# Designing a nanobody against a JAB domain-containing protein from Moraxellaceae

Target sequence: MIKHIFTFDNLSPIKNILIEDIVIKYMRQYQQIEKGLPEACGILMGEKRGINQEYLILKHISMPQHSDIRQPYYYHRQTKGHQEILNHYHKLTNGTIQYMGEWHTHPQKIAKPSLTDYIAWLQTCKYFSNVVLIFYIVGNEQDWIGIQMNERIFEPIEYELES

Starting nanobody, numbered sequentially along the chain: QVQLQESGGGVVGPGGSLRLACAFSGRTSSINLMAWFRQTPGEERDFVAAIGSDGSEISYGDFVEGRFTITRDNAKNTVNLQMNFLKPEDTADYYCAAGRFTPYRVKFDYWGQGTQVTVSS

Structure prediction before any mutation:
């Protein structure tokens, strides 16, 4: 089983994010590799581990839902479908799987956050005061990942594949 | 220290237009992002629009749907929000905000007092 491991420095509130390869493959099904393909988004779901909850494990995502508004440079995620998926996994696992953040796609070769992304994430983090959230952007060749707690954003310093 | 003052709020019918202005002054060298937010009583603030200090990077909240335009007027030290095709659900207090963002931090440090927009049916 291939795992993607992202490591953060000692200034970060967390040490590692582990993402199972299947999670990344599901997100990459929505890459905007052809002109005019719509932007996609969803939520990230997983678990926190460790004595200080310093290890984050992504296990599931929600996919774009029929009710979502999706365009090449714009998306609007509707809560209904995504919340139902989260509630399903939360119930199935007796509360072990929880909301961990959000993902979306960019049409660019190398993904990086836009101003729109930073503003949206700040708004989300205000709703989740003092909680670390993961933000993942799918690019056409290179993805971007970061975490945010309140107003502070951290990027990993190392990345590895483990099989 | 940065001072922000909104103006241009008022009452308008559905489908109408309003132009909000935010005058800023003080030690503006520490800010690189200006924004508009709105709030109805008992709800969280909603992001409306943001513009970078050089006017090149612009962002809108989802509900804007192309109806609003944010601009910066360097000659007047103002940031303006042109609001067209107004709907009753646009009724809110509108706040100007200013802040600084970097790859490591996003925060709006300064806020105005707000200006009321009422769209009556």
């Amino acid at each position: 089983m291939i795992k993607h491991i992202f490591t953060f420095d000692n200034l970060s509130p967390i040490k590692n994010i582990l993402i199972e390869d299947i999670v990344i493959k599901y997100m990459r099904q929505y890459q905007q590799i052809e002109k005019g393909l719509p932007e996609a988004c969803g939520i990230l779901m997983g678990e926190k581990r460790g004595i200080n909850q310093e290890y984050l494990i992504l296990k599931h995502i929600s996919m774009p839902q029929h009710s979502d508004i999706r365009q090449p440079y714009y998306y609007h995620r509707q809560t209904k479908g995504h919340q139902e998926i989260l509630n399903h996994y939360h119930k199935l696992t007796n509360g072990t799987i929880q909301y961990m953040g959000e993902w979306h796609t960019h049409p660019q070769k190398i993904a990086k956050p836009s101003l729109t992304d930073y503003i949206a994430w700040l708004q989300t983090c205000k709703y989740f005061s003092n909680v670390v959230l993961i933000f993942y952007i799918v690019g056409n060749e290179q993805d971007w990942i970061g975490i945010q707690m309140n107003e502070r954003i951290f990027e990993p310093i190392e990345y590895e594949l483990e099989s | 220290q940065v001072q922000l003052q909104e103006s241009g709020g008022g009452v308008v019918g559905p489908g109408g237009s309003l132009r909000l202005a935010c005058a800023f002054s003080g030690r503006t060298s520490s800010i690189n992002l200006m924004a508009w937010f709105r709030q109805t009583p008992g709800e969280e603030r909603d992001f409306v629009a943001a513009i970078g200090s050089d006017g090149s990077e612009i962002s809108y909240g989802d509900f804007v749907e192309g109806r609003f335009t944010i601009t910066r007027d360097n000659a007047k030290n103002t940031v303006n929000l042109q609001m067209n095709f107004l709907k009753p659900e646009d009724t809110a207090d509108y706040y100007c905000a200013a802040g600084r963002f970097t790859p490591y931090r996003v925060k709006f440090d300064y806020w105005g007092q707000g200006t009321q927009v009422t769209v009556s049916s």

All structures and binding changes here come from a computational model's assessment of predicted interfaces, not from measurement.

## Step 1: Y104Q and V106F

In the binder's CDR3 loop, Tyr104 forms a backbone-to-backbone hydrogen bond with target Ile153. Binder Val106 forms another with target Glu151 and rests against target Tyr118 and Leu122. Is the nanobody a worse binder after Y104Q and V106F?

Prediction: No, it binds better, and both swaps are kept.

Both backbone bonds survive, and Phe106 also reaches target Leu115 and Ile119, though a few contacts elsewhere disappear. The larger ring probably covers this hydrophobic helix face more fully, but the swaps are not tested separately.

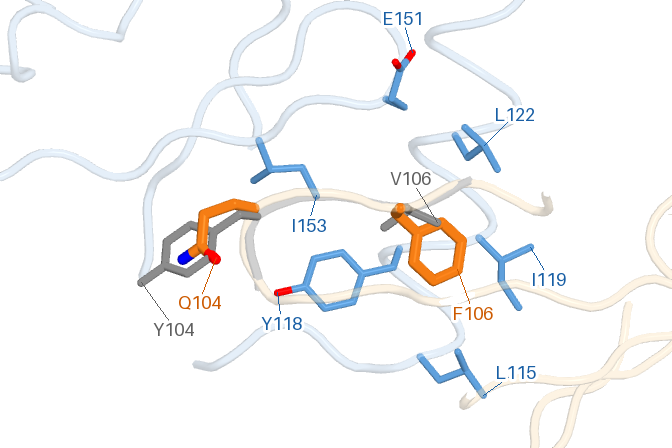
V106F and Y104Q beside target Leu115, Tyr118, Ile119, Leu122, Glu151 and Ile153, with old side chains gray, new ones orange and target residues blue. Each close-up shows one of several predicted models, with close polar atoms joined by dashes; the text goes by what most predictions agree on, which may be fewer bonds.

## Step 2: I58V and F108H

Binder Ile58, in CDR2, grazes target Leu115, while Phe108, in CDR3, lies against target Leu122. Which way do I58V and F108H shift affinity?

Prediction: Downward, and steeply. Neither swap is kept.

The model finds no reliable binding arrangement. Histidine is more polar than phenylalanine and may suit a leucine neighbour poorly, although I58V could contribute.

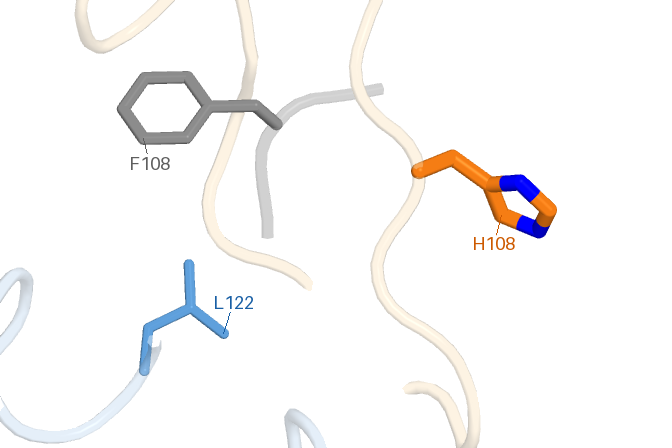
F108H near target Leu122, with the variant superimposed on the earlier design's pose.

## Step 3: P103L and Q104G

Binder Pro103, in CDR3, brushes target Tyr118, Ile153 and Glu155. Binder Gln104 holds the backbone bond to target Ile153. Do P103L and Q104G strengthen binding?

Prediction: No, binding gets weaker, so both are dropped.

Gly104 keeps the backbone bond, but Leu103 makes no lasting contact and binder Phe108 leaves target Leu122. Trading a rigid proline away while adding a flexible glycine may loosen the loop.

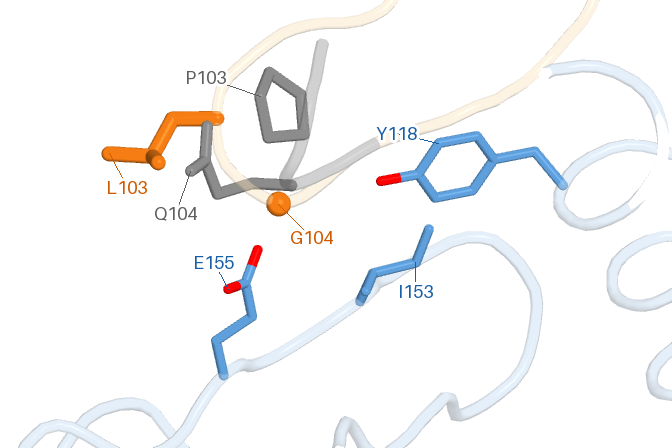
Q104G and P103L with target Tyr118, Ile153 and Glu155.

## Step 4: F106V and F108D

Binder Phe106 covers target Leu115, Tyr118, Ile119 and Leu122, and binder Phe108 also meets that leucine. If F106V and F108D were made, would binding suffer?

Prediction: Yes, it would suffer badly. Both phenylalanines stay.

No dependable pose emerges. The starting design docks with Val106, so suspicion falls mainly on Asp108, which would put a charge against a hydrophobic surface.

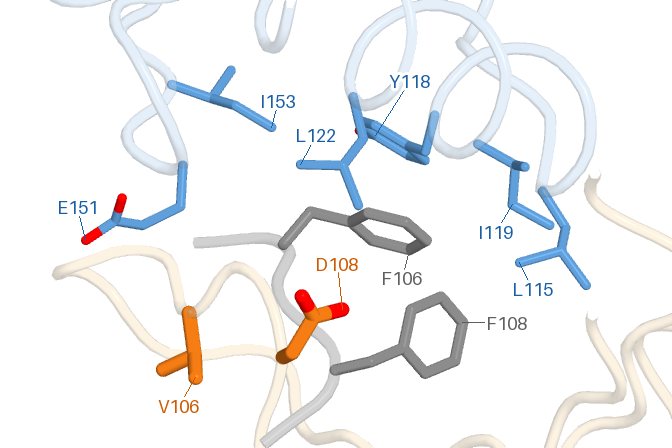
F106V and F108D, superimposed on the earlier design's pose, with target Leu115, Tyr118, Ile119, Leu122, Glu151 and Ile153.

## Step 5: E57N and Q104G

Binder Glu57, in CDR2, leans on target Leu115, and binder Gln104 pairs its backbone with target Ile153. With E57N and Q104G, is this a worse binder than the best design so far?

Prediction: Yes, it binds far worse, and the pair is discarded.

The model cannot place the binder with confidence, leaving no contacts to interpret. Gly104 appears in this setback and in step 3, which suggests a cost of flexibility without isolating it.

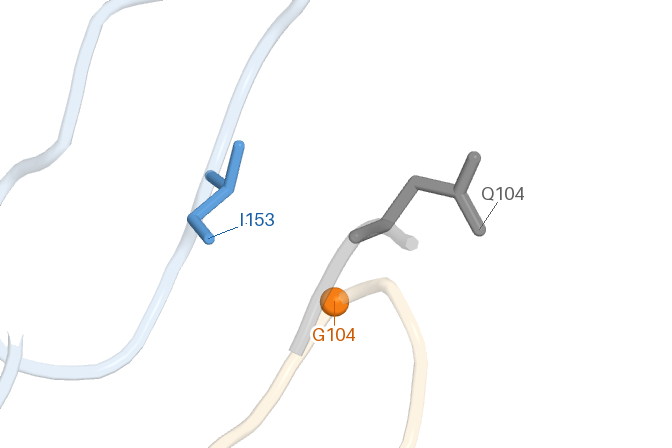
Q104G next to target Ile153.

## Step 6: P103G and R105L

Binder Pro103 skims target Tyr118, Ile153 and Glu155, and binder Arg105, also in CDR3, only just reaches target Glu151. In which direction do P103G and R105L move affinity?

Prediction: Neither; affinity is likely about unchanged, and the swaps are not kept.

Leu105 settles against target Glu151, while Gly103 retains only a faint touch on target Ile153. A gain and a loss may cancel, or both may matter little.

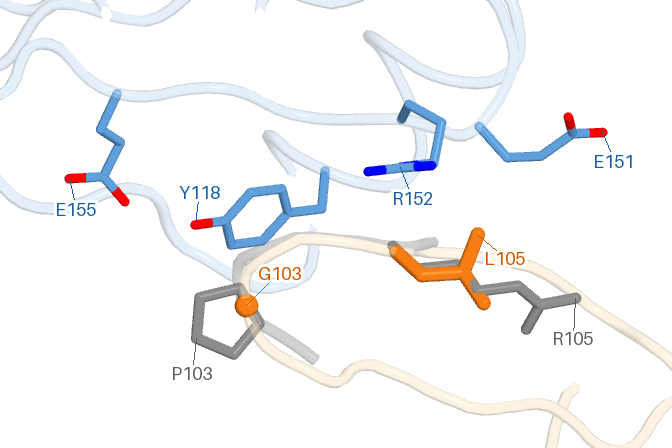
R105L and P103G with target Tyr118, Glu151, Arg152 and Glu155.

## Step 7: G52L, P103K and Q104N

Binder Gly52, in CDR2, has no consistent target contact. Binder Pro103 touches the target lightly, and Gln104 bonds through its backbone to target Ile153. Do G52L, P103K and Q104N tighten binding?

Prediction: Yes, they strengthen it, and all three are carried forward.

Leu52 now presses on target Leu115, taking over from binder Leu33, and binder Glu57 gains contact with target Ser114. Asn104 preserves the backbone bond, while Lys103 only grazes target Ile153. The new leucine pairing is a plausible hydrophobic gain, though no single swap can be credited.

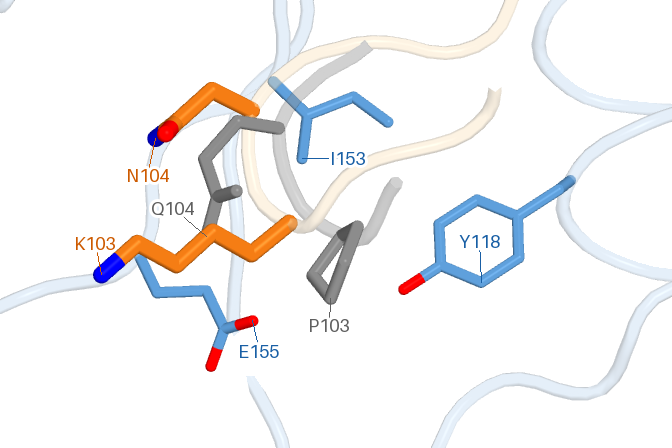
Q104N and P103K with target Tyr118, Ile153 and Glu155.

## Step 8: S59Y and R105Y

Binder Ser59, in CDR2, sits against target Leu115 and Thr116 and hydrogen-bonds to the threonine. Binder Arg105 brushes target Glu151 and Ile153. Would binding suffer with S59Y and R105Y?

Prediction: Yes, severely. Neither is adopted.

Tyr105 rests on target Glu151, and Tyr59 keeps target Leu115 but loses Thr116. Binder Leu52 loses its contact, and Glu57 loses both target Ser114 and a hydrogen bond to the Leu115 backbone. New hydrophobic contacts elsewhere do not compensate. Tyrosine is probably too bulky for the serine's place.

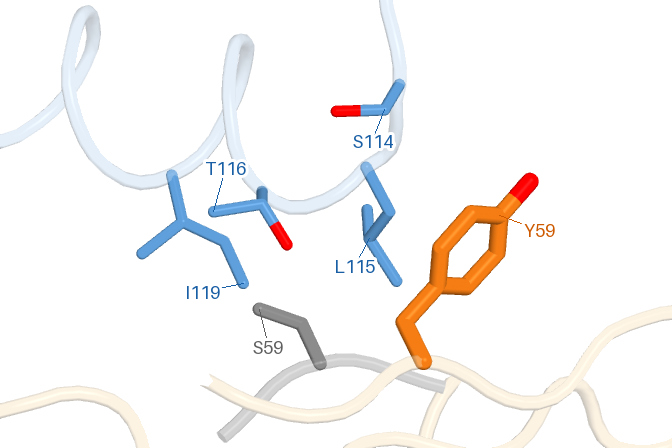
S59Y among target Ser114, Leu115, Thr116 and Ile119.

## Step 9: S29D and R105L

Binder Ser29, in CDR1, makes no regular contact with the target, and binder Arg105 lightly touches target Glu151 and Ile153. Do S29D and R105L leave a worse binder than the best design so far?

Prediction: No, it binds better, and both swaps are retained.

Asp29 stays off the target, while Leu105 lies against target Glu151. Binder Phe101 and Phe106 gain target Ile153, and binder Phe108 gains target Ile119, suggesting a better seated CDR3. However, R105L brings no predicted gain in step 6, so its effect may depend on neighbouring residues, or Asp29 may help indirectly.

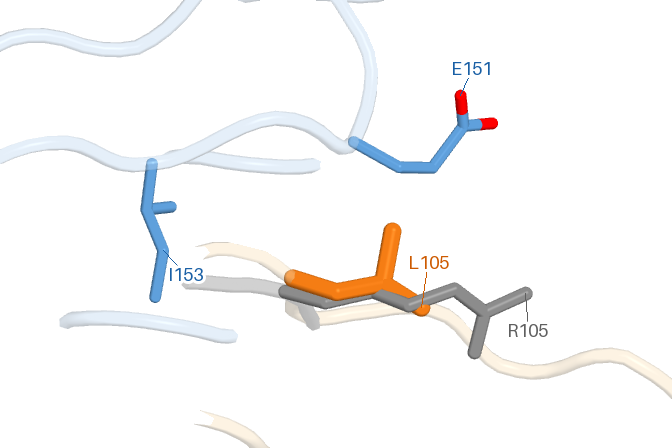
R105L beside target Glu151 and Ile153.

## Step 10: I51L and F101I

Binder Ile51, in CDR2, grazes target Leu115. Binder Phe101, in CDR3, spans target Leu115, Tyr118 and Ile153. Which way does affinity go with I51L and F101I?

Prediction: Downward; affinity likely drops. Both are set aside.

Leu51 remains peripheral, and Ile101 reaches only target Tyr118. Binder Phe106 and Phe108 also lose the contacts gained in step 9. A broad ring at 101 seems to bridge this surface better than a smaller, branched side chain.

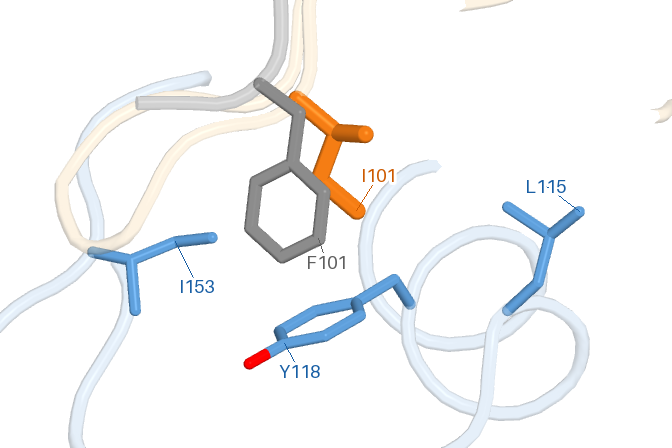
F101I with target Leu115, Tyr118 and Ile153.

## Step 11: L33Q and F101W

Binder Leu33, in CDR1, now only skims target Leu115, while binder Phe101 contacts target Leu115, Tyr118 and Ile153. Do L33Q and F101W strengthen binding?

Prediction: No, it stays about the same, so the best design so far stands.

Gln33 is just as marginal. Trp101 keeps target Leu115 and Tyr118 and exchanges Ile153 for Ser114, which binder Glu57 gives up. Either large aromatic appears acceptable here.

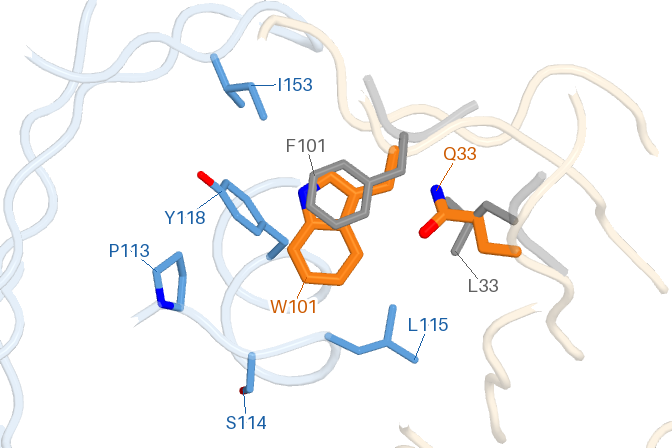
F101W and L33Q with target Pro113, Ser114, Leu115, Tyr118 and Ile153.

## Step 12: S59E and N104A

Binder Ser59 touches target Leu115 and hydrogen-bonds to both the side chain and backbone of target Thr116. Binder Asn104 bonds to the target Ile153 backbone through its own backbone and its side chain. If S59E and N104A were made, would binding suffer?

Prediction: Yes, it would, and neither is carried forward.

Glu59 loses the bond to the target Thr116 backbone, and Ala104 retains only its backbone pairing. Binder Phe101 and Phe106 also leave target Ile153. Short polar side chains may fit these sites best, but the two losses cannot be separated.

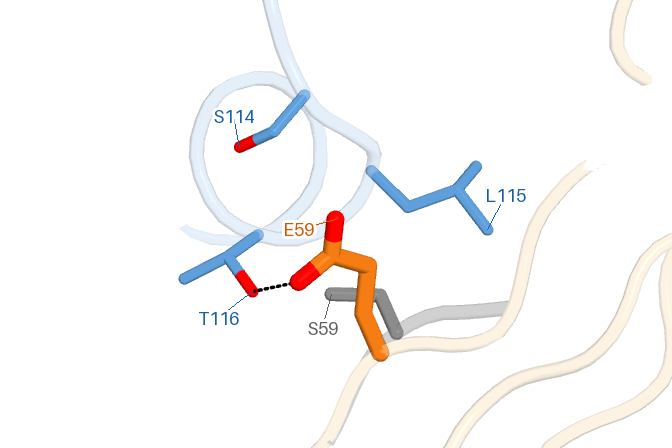
S59E near target Ser114, Leu115 and Thr116.

## Step 13: N104Q and K107N

Binder Asn104 grips the target Ile153 backbone, and binder Lys107, in CDR3, lies along target Glu151. Is the nanobody a worse binder after N104Q and K107N?

Prediction: No, it binds about the same. The swaps are not kept.

Gln104 keeps only the backbone pairing, while Asn107 adds a hydrogen bond to target Glu151. Binder Asp109 now sits near that glutamate, a like charge. These effects may balance, or the asparagine's extra bond at 104 may be dispensable.

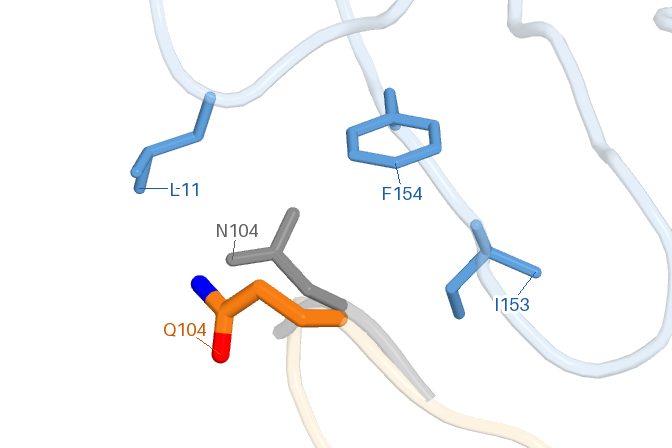
N104Q with target Leu11, Ile153 and Phe154.

## Step 14: N104M and F106D

Binder Asn104 bonds to target Ile153. Binder Phe106 contacts target Leu115, Tyr118, Ile119, Leu122 and Ile153, and its backbone bonds to target Glu151. In which direction do N104M and F106D shift affinity?

Prediction: Sharply downward. Both are rejected.

The binder shifts position and both backbone pairings vanish. Asp106 has no stable contact, and Met104 merely brushes target Arg152. Burying a charge in the hydrophobic patch is the likeliest problem, though Met104 may contribute.

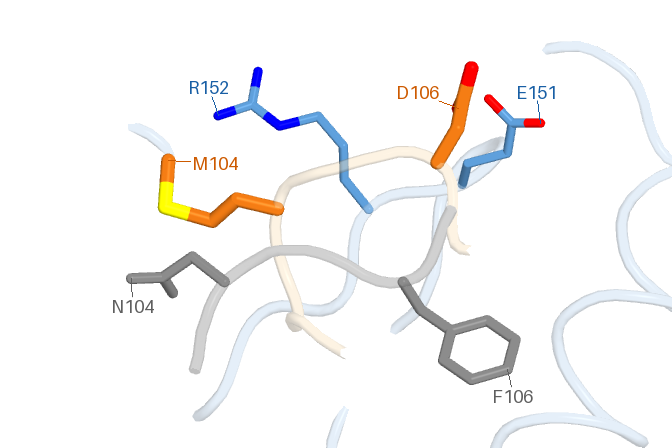
F106D and N104M near target Glu151 and Arg152, with the old binder superimposed on the new pose.

## Step 15: I51W and E57N

Binder Ile51 grazes target Leu115. Binder Glu57 rests on target Ser114 and Leu115 and hydrogen-bonds to the leucine's backbone. Do I51W and E57N strengthen binding?

Prediction: No, binding stays about level, and neither is adopted.

Trp51 and Asn57 only skim target Leu115, while binder framework residue Arg45 gains a hydrogen bond with target Gln123. Glu57 therefore looks replaceable in this setting, and E57N alone may not explain step 5.

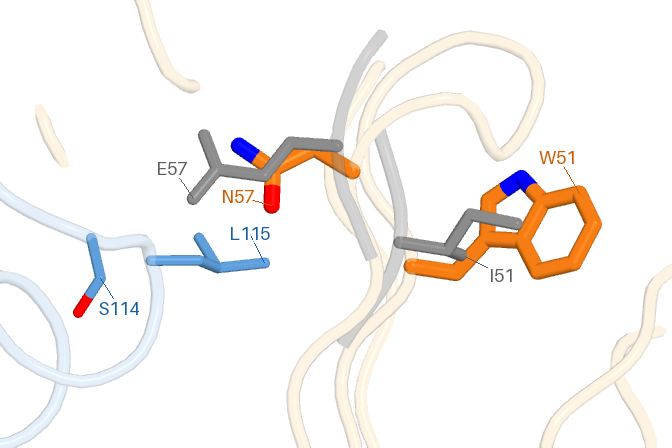
E57N and I51W with target Ser114 and Leu115.

## The overall best design

The design from step 9 is the best, and is predicted to bind far better than the start, with a confidently modelled interface. It carries S29D, G52L, P103K, Y104N, R105L and V106F.

Final sequence: QVQLQESGGGVVGPGGSLRLACAFSGRTDSINLMAWFRQTPGEERDFVAAILSDGSEISYGDFVEGRFTITRDNAKNTVNLQMNFLKPEDTADYYCAAGRFTKNLFKFDYWGQGTQVTVSS

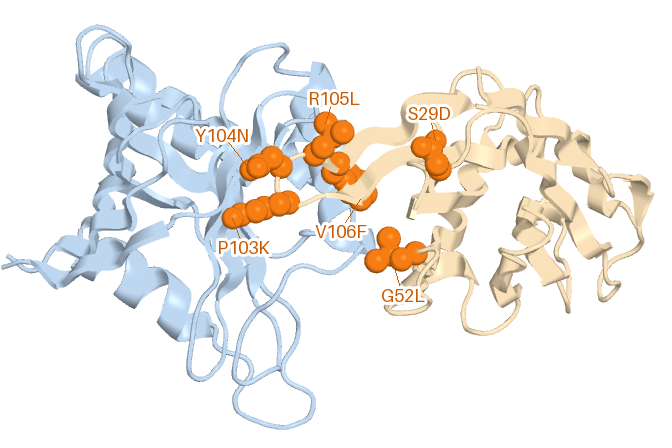
The whole final complex, with the target pale blue, the binder pale orange and side chains that differ from the start as orange spheres.

## What the predictions favor

The predictions favor hydrophobic cover for target Leu115, Tyr118, Ile119, Leu122 and Ile153. Binder Phe106 is central, flanked by Phe108 and a large aromatic at 101. Binder Leu52 adds cover on target Leu115, and framework Phe37 and Phe47 meet target Ile119.

Polar contacts border this patch. The binder's backbone at 104 and 106 pairs with target Ile153 and Glu151, with asparagine or glutamine suiting 104 and Leu105 resting against the glutamate. A small hydrogen-bonding serine at binder position 59 suits target Thr116.

The modelled results argue against charge at binder position 106, polar or charged residues at 108, isoleucine at 101, larger side chains at 59 and glycine at 104. Binder positions 33 and 51 look more tolerant. Because every swap is tested alongside another, each of these preferences remains an inference.